# Fitting a nanobody to a winged helix-turn-helix protein

A phenylalanine sits on a loop of this target, offering a flat, oily ring right beside a positively charged arginine. The target is a winged helix-turn-helix domain-containing protein from the Rhizobium/Agrobacterium group, and the binder is a 123-residue nanobody. Every structure here is predicted, and every verdict on binding is computed rather than measured.

Target sequence: MTTKIERIRQHFLSGRSLTQLEAIGLYGAFRLAARVHELKASGMKIDTKMKEDPNGSPYAEYSLRSARVR

Starting nanobody: EVQLVESGGGLVQPGGSLRLSCAASGFTISDYVPSWVRQAPGKGLEWIGTIFTDGSTYYNPSLKSLVTISRDNSKNTLYLQMNSLRAEDTATYYCAAFEDSDDDPYSPYRSYWGQGTTVTVSS

Here is the predicted structure of the unmutated complex.
């Protein structure tokens, strides 16, 4: 079985974004920000987009950095 | 021996409803954070929803109106109620339970998965 950080790596490599709730529900990753930090340290270019839920509470959505828009 | 066993799958007509069960043995489900996850043929895993240890529930926004997760601690069982089923809801449905711990992301960590129960929505 792969590790949770490797599952998260593959999630990003598939082109999908990821939020903390999704990381918990899919991979049991309760500290997504920590995993993102570790993946960035390994060389992945991950962007953070701050969003609001319907109640106005902020949350982060992570994704691989897009190719530079030209 | 730690085990999660899903049941309740089967063939259902479009527009129908189905309740899936996930019976845990060898551990107490309320001490973990369980989730329902599904996988349609040829697709990746899709998160359905999660119930936290305090009983709060959170759902995939695209499915929120169709599903309800509940937990019966006296039976050590997790449930997924699905309504208004459509052909695109055809999938293998899994329950999983995760420790609320993230201390070692680089080695295999303890997570428990059932073997899945198949739901087919077809007329």
């Amino acid at each position: 079985m792969t590790t949770k950080i490797e599952r998260i790596r593959q999630h990003f490599l598939s082109g999908r974004s990821l939020t903390q709730l999704e990381a918990i529900g899919l991979y049991g990753a309760f500290r997504l920000a920590a995993r993102v930090h570790e993946l960035k340290a390994s060389g992945m270019k991950i962007d953070t987009k701050m969003k609001e839920d319907p109640n106005g509470s902020p949350y982060a959505e992570y994704s691989l950095r897009s190719a530079r828009v030209r | 021996e730690v085990q999660l066993v899903e049941s309740g799958g089967g063939l259902v007509q479009p527009g129908g409803s189905l309740r899936l069960s996930c019976a845990a043995s060898g551990f107490t489900i309320s001490d973990y954070v369980p989730s329902w996850v599904r996988q349609a043929p040829g697709k990746g895993l899709e998160w359905i929803g999660t119930i936290f240890t305090d009983g709060s529930t959170y759902y995939n926004p695209s499915l929120k109106s169709l599903v309800t997760i509940s937990r019966d601690n006296s039976k050590n069982t997790l449930y997924l109620q699905m309504n208004s089923l459509r052909a695109e809801d055809t999938a293998t449905y899994y329950c999983a339970a995760f420790e609320d711990s993230d201390d070692d992301p680089y080695s295999p960590y303890r997570s428990y998965w059932g073997q899945g129960t198949t739901v087919t929505v077809s007329s």

Numbering is sequential along each chain and follows no antibody scheme. Of the nanobody's three binding loops, CDR1 meets the target's Gly25 and Phe30, CDR2 covers Leu21 and Ile24, and the long CDR3 reaches from the Phe30 loop to the basic Lys4, Arg31 and Arg35. Each variant is built on the current lead, the best design so far, and compared with it.

## 1. The end of CDR3

The first variant pairs R110S with S111G, and the predicted effect is negative. Neither original residue holds a steady contact with the target, yet the variant cannot be placed reliably. Glycine may loosen the loop, but the contacts offer no explanation. The starting design remains the current lead.

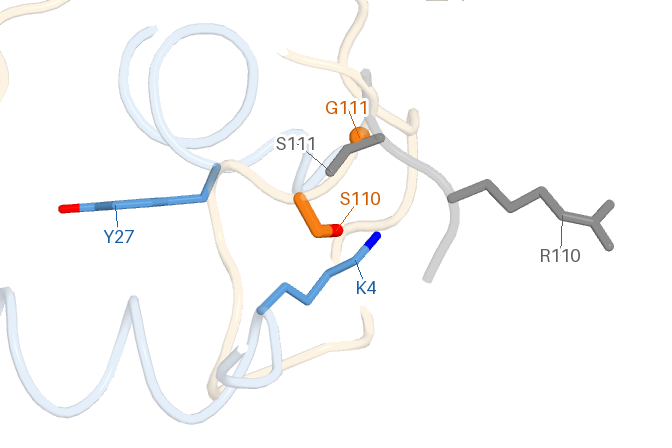
R110S and S111G overlaid on the earlier pose, with old side chains in gray, new ones in orange and the target's Lys4 and Tyr27 in blue. Here and below, any dashes link polar atoms that lie close in one sampled model; the text counts only contacts that most of the models share.

## 2. A serine and two prolines

Together, S101R, P105T and P108L in CDR3 leave the prediction about level and are not kept. The binder gives up Ser101's backbone hydrogen bond to target Lys4 and Pro105's contact with Arg35, while Leu108 settles against target Met1. Binder Asp102 switches its salt bridge from Lys4 to Arg31. Gains and losses may simply cancel.

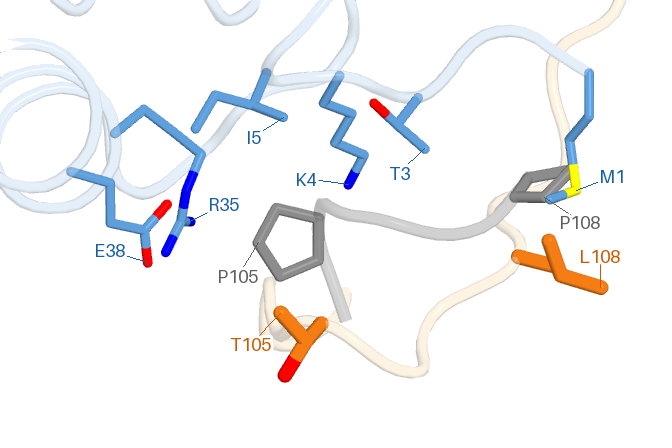
P105T and P108L with target Met1, Thr3, Lys4, Ile5, Arg35 and Glu38.

## 3. Charges along CDR3

With E99D, D100Q and Y109R, the variant comes out ahead in the prediction and becomes the current lead. Asp99 still grazes target Phe30, Gln100 still rests against it, and Arg109 drops the tyrosine's contact with Lys4.

The gains appear elsewhere: binder Phe98 reaches target Ile24, and Pro105 forms a backbone-to-backbone hydrogen bond with target Lys4. The loop may be seated better, though no single mutation can take the credit.

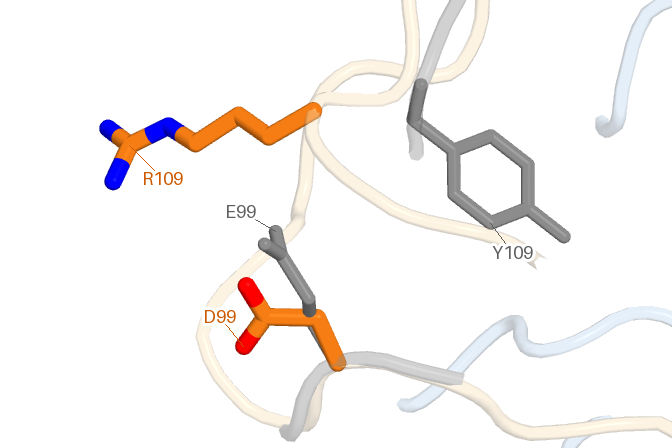
Y109R and E99D, with the old binder overlaid on the new pose.

## 4. Positions 98 and 104

F98T with D104K has a strongly negative predicted effect. Binder Phe98 had spread its ring across target Ile24, Gly25, Tyr27, Gly28 and Phe30, a patch that threonine is probably too small to cover. Lys104 also puts a positive charge where aspartate had brushed target Lys4. Either change could explain why no convincing pose emerges.

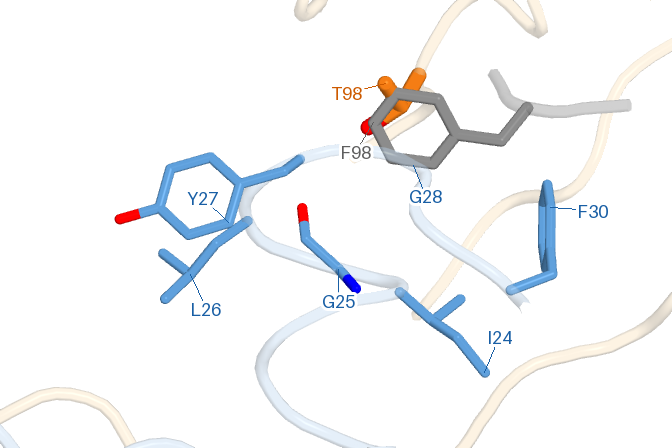
F98T beside the target stretch from Ile24 to Gly28, plus Phe30.

## 5. A mutation in each loop

Combining S35R, Y58N and D103P puts the variant far behind in the prediction, with no dependable placement. Binder Ser35 had hydrogen bonded to the backbone of target Gly25, a close approach that probably leaves little room for arginine. Tyr58 had leaned on target Leu21, and Asp103 had formed salt bridges with Arg31 and Arg35, which proline cannot make. All three mutations are plausible causes.

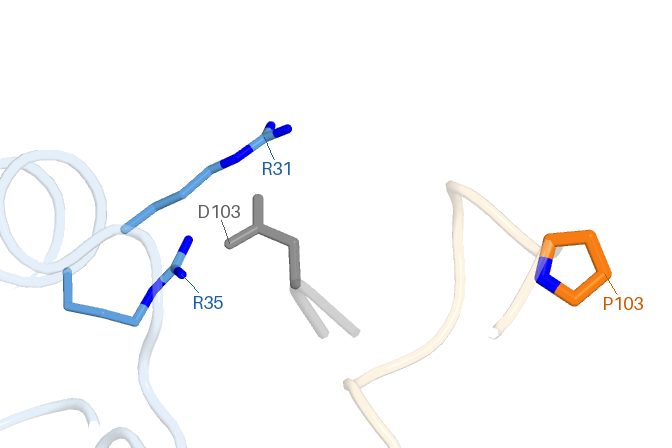
D103P overlaid on the earlier pose, near target Arg31 and Arg35.

## 6. Two glutamates

The predicted effect of D99E plus Q100E is negative. Both CDR3 positions meet target Phe30 much as before, and binder Arg109 gains contact with Lys4. However, binder Phe98 leaves Ile24, Asp102 loses its backbone hydrogen bond to Lys4, and Asp103 loses its salt bridge to Arg35. The cost seems to be spread along the loop.

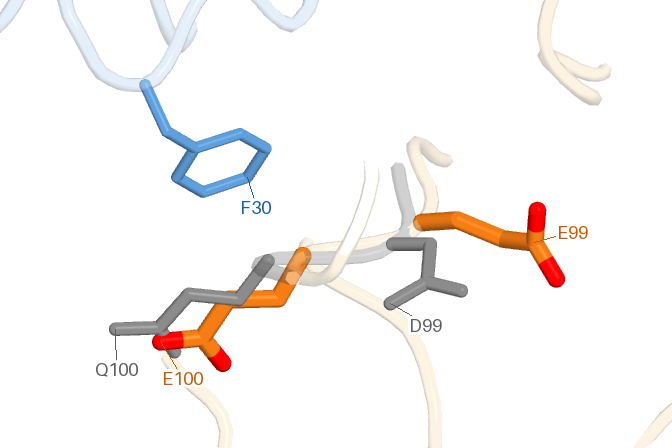
Q100E and D99E beside target Phe30.

## 7. A valine and two aspartates

A variant carrying V33Y, D102E and D103N falls far behind in the prediction and finds no reliable pose. In CDR1, tyrosine may crowd the spot where Val33 met target Phe30. In CDR3, glutamate lengthens a residue that held target Lys4 by a salt bridge and a backbone hydrogen bond, while asparagine removes the charge that paired with Arg31 and Arg35. These effects cannot be separated.

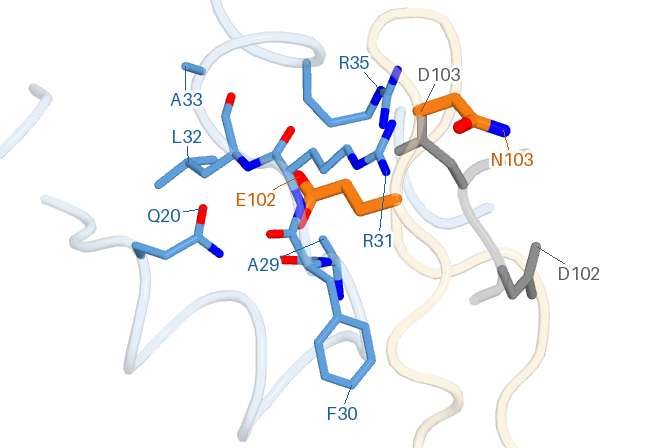
D102E and D103N on the earlier pose, with target residues including Phe30, Arg31 and Arg35.

## 8. Positions 34 and 110

For P34L with R110S, the predicted effect is positive, and both join the current lead. Neither position contacts the target steadily, before or after, and binder Phe98 even loses touch with Ile24, so contacts do not explain the gain. Replacing the CDR1 proline might ease the backbone between Val33 and Ser35. R110S also featured in variant 1, which suggests that the surrounding sequence matters.

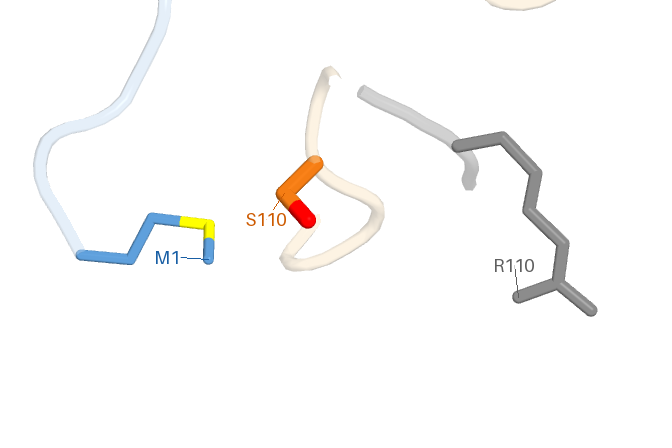
R110S near target Met1, with the old binder overlaid on the new pose.

## 9. Two serines

T28S in CDR1 and D54S in CDR2 make no real difference to the prediction, so the current lead stays. Neither the old residues nor the new ones engage the target steadily, which fits the neutral result.

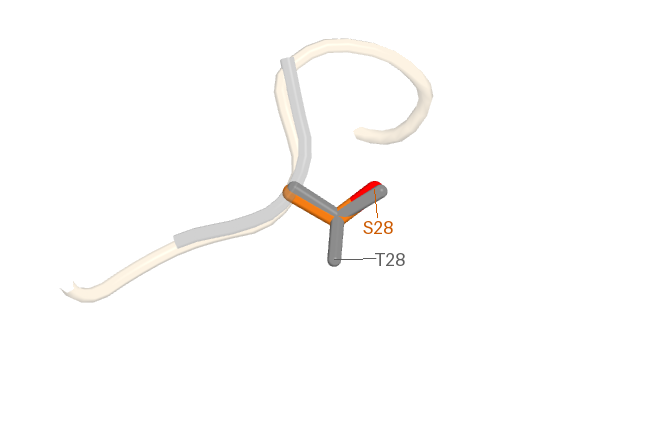
A close-up of T28S on the binder.

## 10. Larger side chains at 33 and 108

V33I and P108Y come out behind in the prediction. Ile33 keeps the contact with target Phe30, Tyr108 lies against Met1 and Thr3, and binder Asp103 adds a hydrogen bond to the Phe30 backbone. Meanwhile, binder Phe52 loses Leu21 and Phe98 loses Phe30. New contacts at the target's N-terminus apparently fail to repay the loss of central hydrophobic packing.

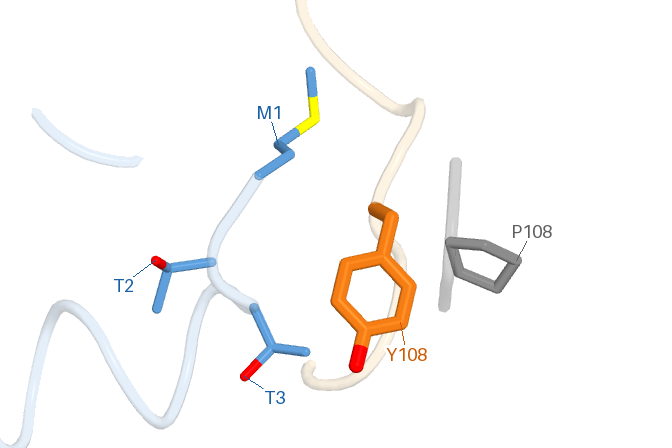
P108Y with target Met1, Thr2 and Thr3.

## 11. Hydrophobic residues in CDR3

Pairing Q100V with S110F has a large negative predicted effect, and the nanobody's placement becomes uncertain. Gln100 had lain against target Phe30, and the shorter, branched valine may fit that ring or the loop poorly. Ser110 had no steady target partner, so any harm from phenylalanine there may come from its bulk.

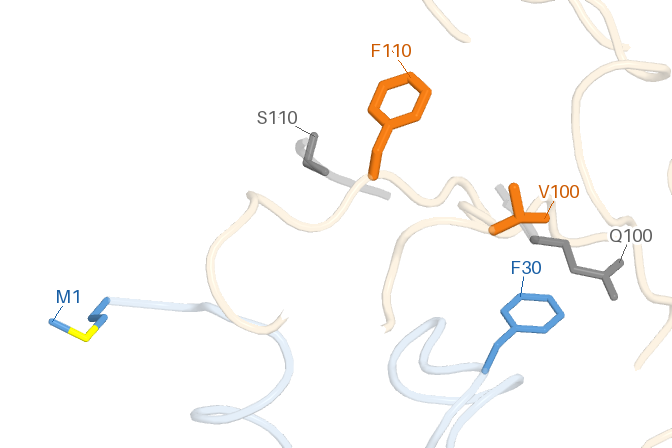
Q100V and S110F with target Met1 and Phe30.

## 12. Positions 105, 106 and 110

P105R, Y106Q and S110T leave the variant far behind in the prediction, without a trustworthy pose. Binder Pro105 had bonded to the backbone of target Lys4 and nestled against Ile5 and Arg35, with Tyr106 also on Ile5. An arginine beside Arg35 could be repelled, and glutamine offers Ile5 less nonpolar surface. The part played by Thr110 is unclear.

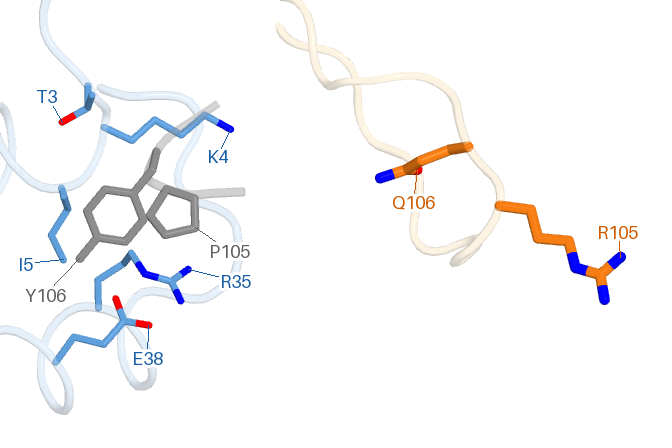
P105R and Y106Q on the earlier pose, with target Thr3, Lys4, Ile5, Arg35 and Glu38.

## 13. Small polar residues

The prediction is essentially unchanged by S35T and P105N, and neither is carried forward. Thr35 preserves serine's hydrogen bond to target Gly25. Asn105 keeps proline's contacts and adds hydrogen bonds to the Ile5 backbone and to Glu38, while binder Tyr106 slips off Ile5. Extra hydrogen bonds need not help, perhaps because polar groups must shed water to form them.

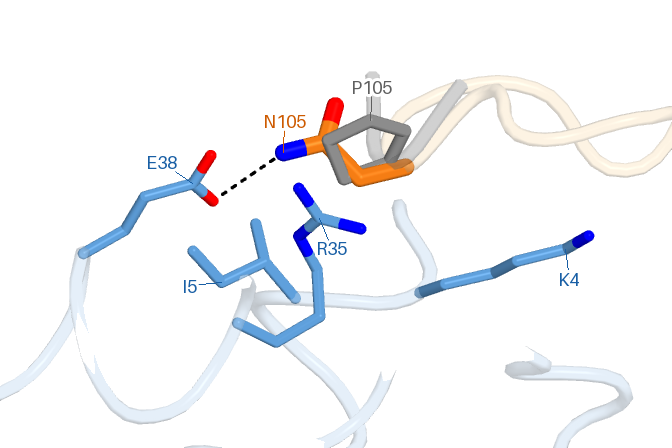
P105N among target Lys4, Ile5, Arg35 and Glu38.

## 14. One tyrosine in, one out

With D103Y and Y106Q, the predicted effect is negative. Tyr103 still leans on target Arg31, but the salt bridges to Arg31 and Arg35 are gone. Gln106 gives up target Ile5 and only skims Thr3. Lost charge pairing and lost packing could both contribute.

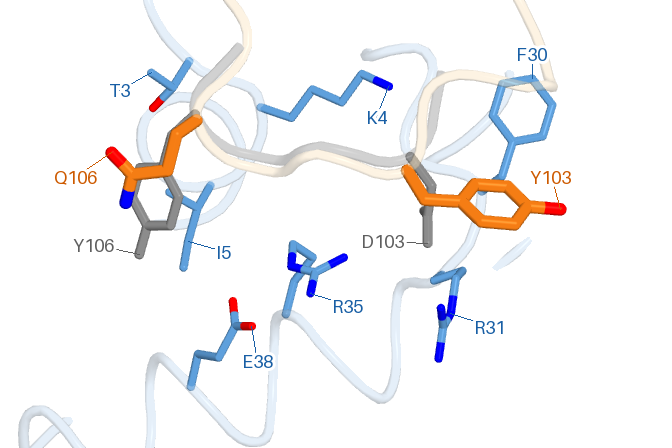
D103Y and Y106Q with target residues including Thr3, Ile5, Arg31 and Arg35.

## 15. Two valines and a glutamate

The combination of Q100V, D102E and S110V lands far behind in the prediction. No reliable pose remains, whereas the current lead has Gln100 on target Phe30 and the Asp102 backbone bonded to Lys4. Q100V and D102E have each appeared in an earlier large setback, which casts suspicion on both, although neither is tested alone.

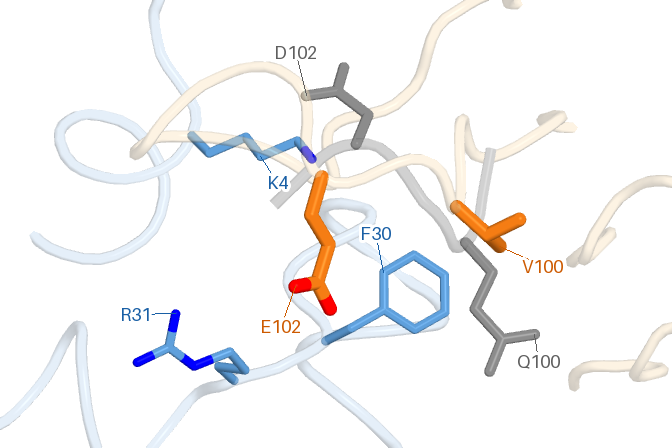
D102E and Q100V on the earlier pose, with target Lys4, Phe30 and Arg31.

## 16. Positions 58 and 102

Y58F with D102G is also strongly negative in the prediction and yields no clear placement. Phenylalanine retains the CDR2 ring that met target Leu21, so it looks like the milder change. Glycine could still make Asp102's backbone bond to target Lys4, but its flexibility may undo the loop shape that presents it.

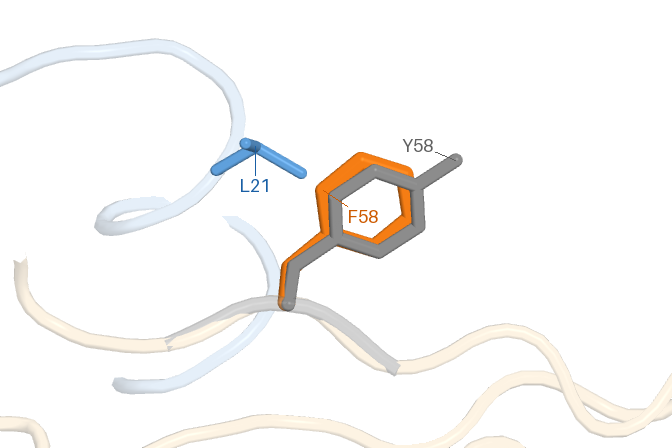
Y58F overlaid on the earlier pose, beside target Leu21.

## 17. Positions 101 and 111

S101Y and S111G come out ahead in the prediction and enter the current lead. Neither position has a steady target contact in either design, but binder Ser110 gains a hydrogen bond to the backbone of target Tyr27. Glycine may let its neighbor turn toward the target, though Tyr101 could also contribute. The same Ser110 and Gly111 pair fell behind in variant 1, so its value appears to depend on the other mutations.

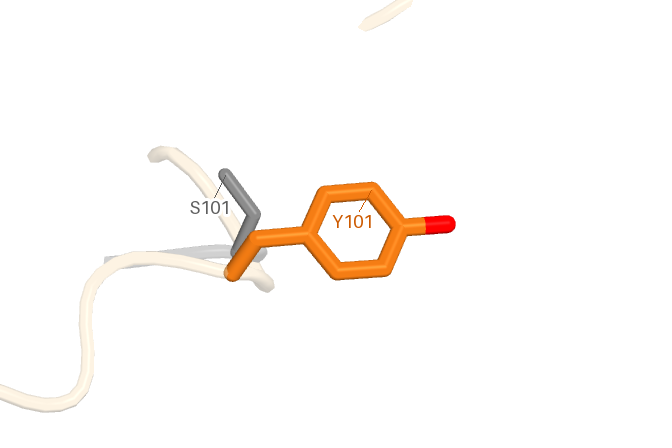
A close-up of S101Y on the binder.

## The final design

Variant 17 is the best overall and comes out far ahead of the start in the prediction. It carries P34L, E99D, D100Q, S101Y, Y109R, R110S and S111G, and its modelled interface is moderately confident.

Final sequence: EVQLVESGGGLVQPGGSLRLSCAASGFTISDYVLSWVRQAPGKGLEWIGTIFTDGSTYYNPSLKSLVTISRDNSKNTLYLQMNSLRAEDTATYYCAAFDQYDDDPYSPRSGYWGQGTTVTVSS

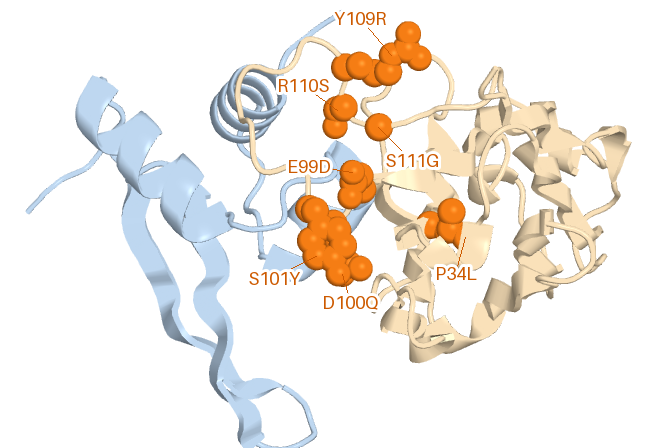
The final complex, with the target in pale blue, the binder in pale orange and side chains that differ from the start as orange spheres.

## What this target wants from a binder

The predictions favor hydrophobic cover from target Leu21 to Phe30. The binder's framework residues Val37 and Trp47 join Phe52 and Tyr58 on the helix, Phe98 spans the following loop, and Val33 and Gln100 meet Phe30. A small hydroxyl side chain at binder position 35, serine or threonine, suits the Gly25 backbone, while the backbone of binder Leu45 bonds to Arg16.

On the basic side of the site, they favor a negative charge at binder position 103, facing Arg31 and Arg35. Binder Asp102 and Pro105 supply backbone hydrogen bonds to the target's Lys4 and Ile5 segment, and Tyr106 adds a ring against Ile5. Position 105 also tolerates asparagine or threonine in the combinations tried. A small, polar Ser110 can reach the backbone of target Tyr27.

The predictions disfavor combinations that shrink Phe98, neutralize Asp103, replace Asp102 or Tyr106, enlarge Val33, or put valine at 100 or arginine at 35 or 105. These mutations all came with others, so each warning is an inference. The favored variants keep the main contact residues and mostly change their neighbors, probably adjusting how the loops present them to the target.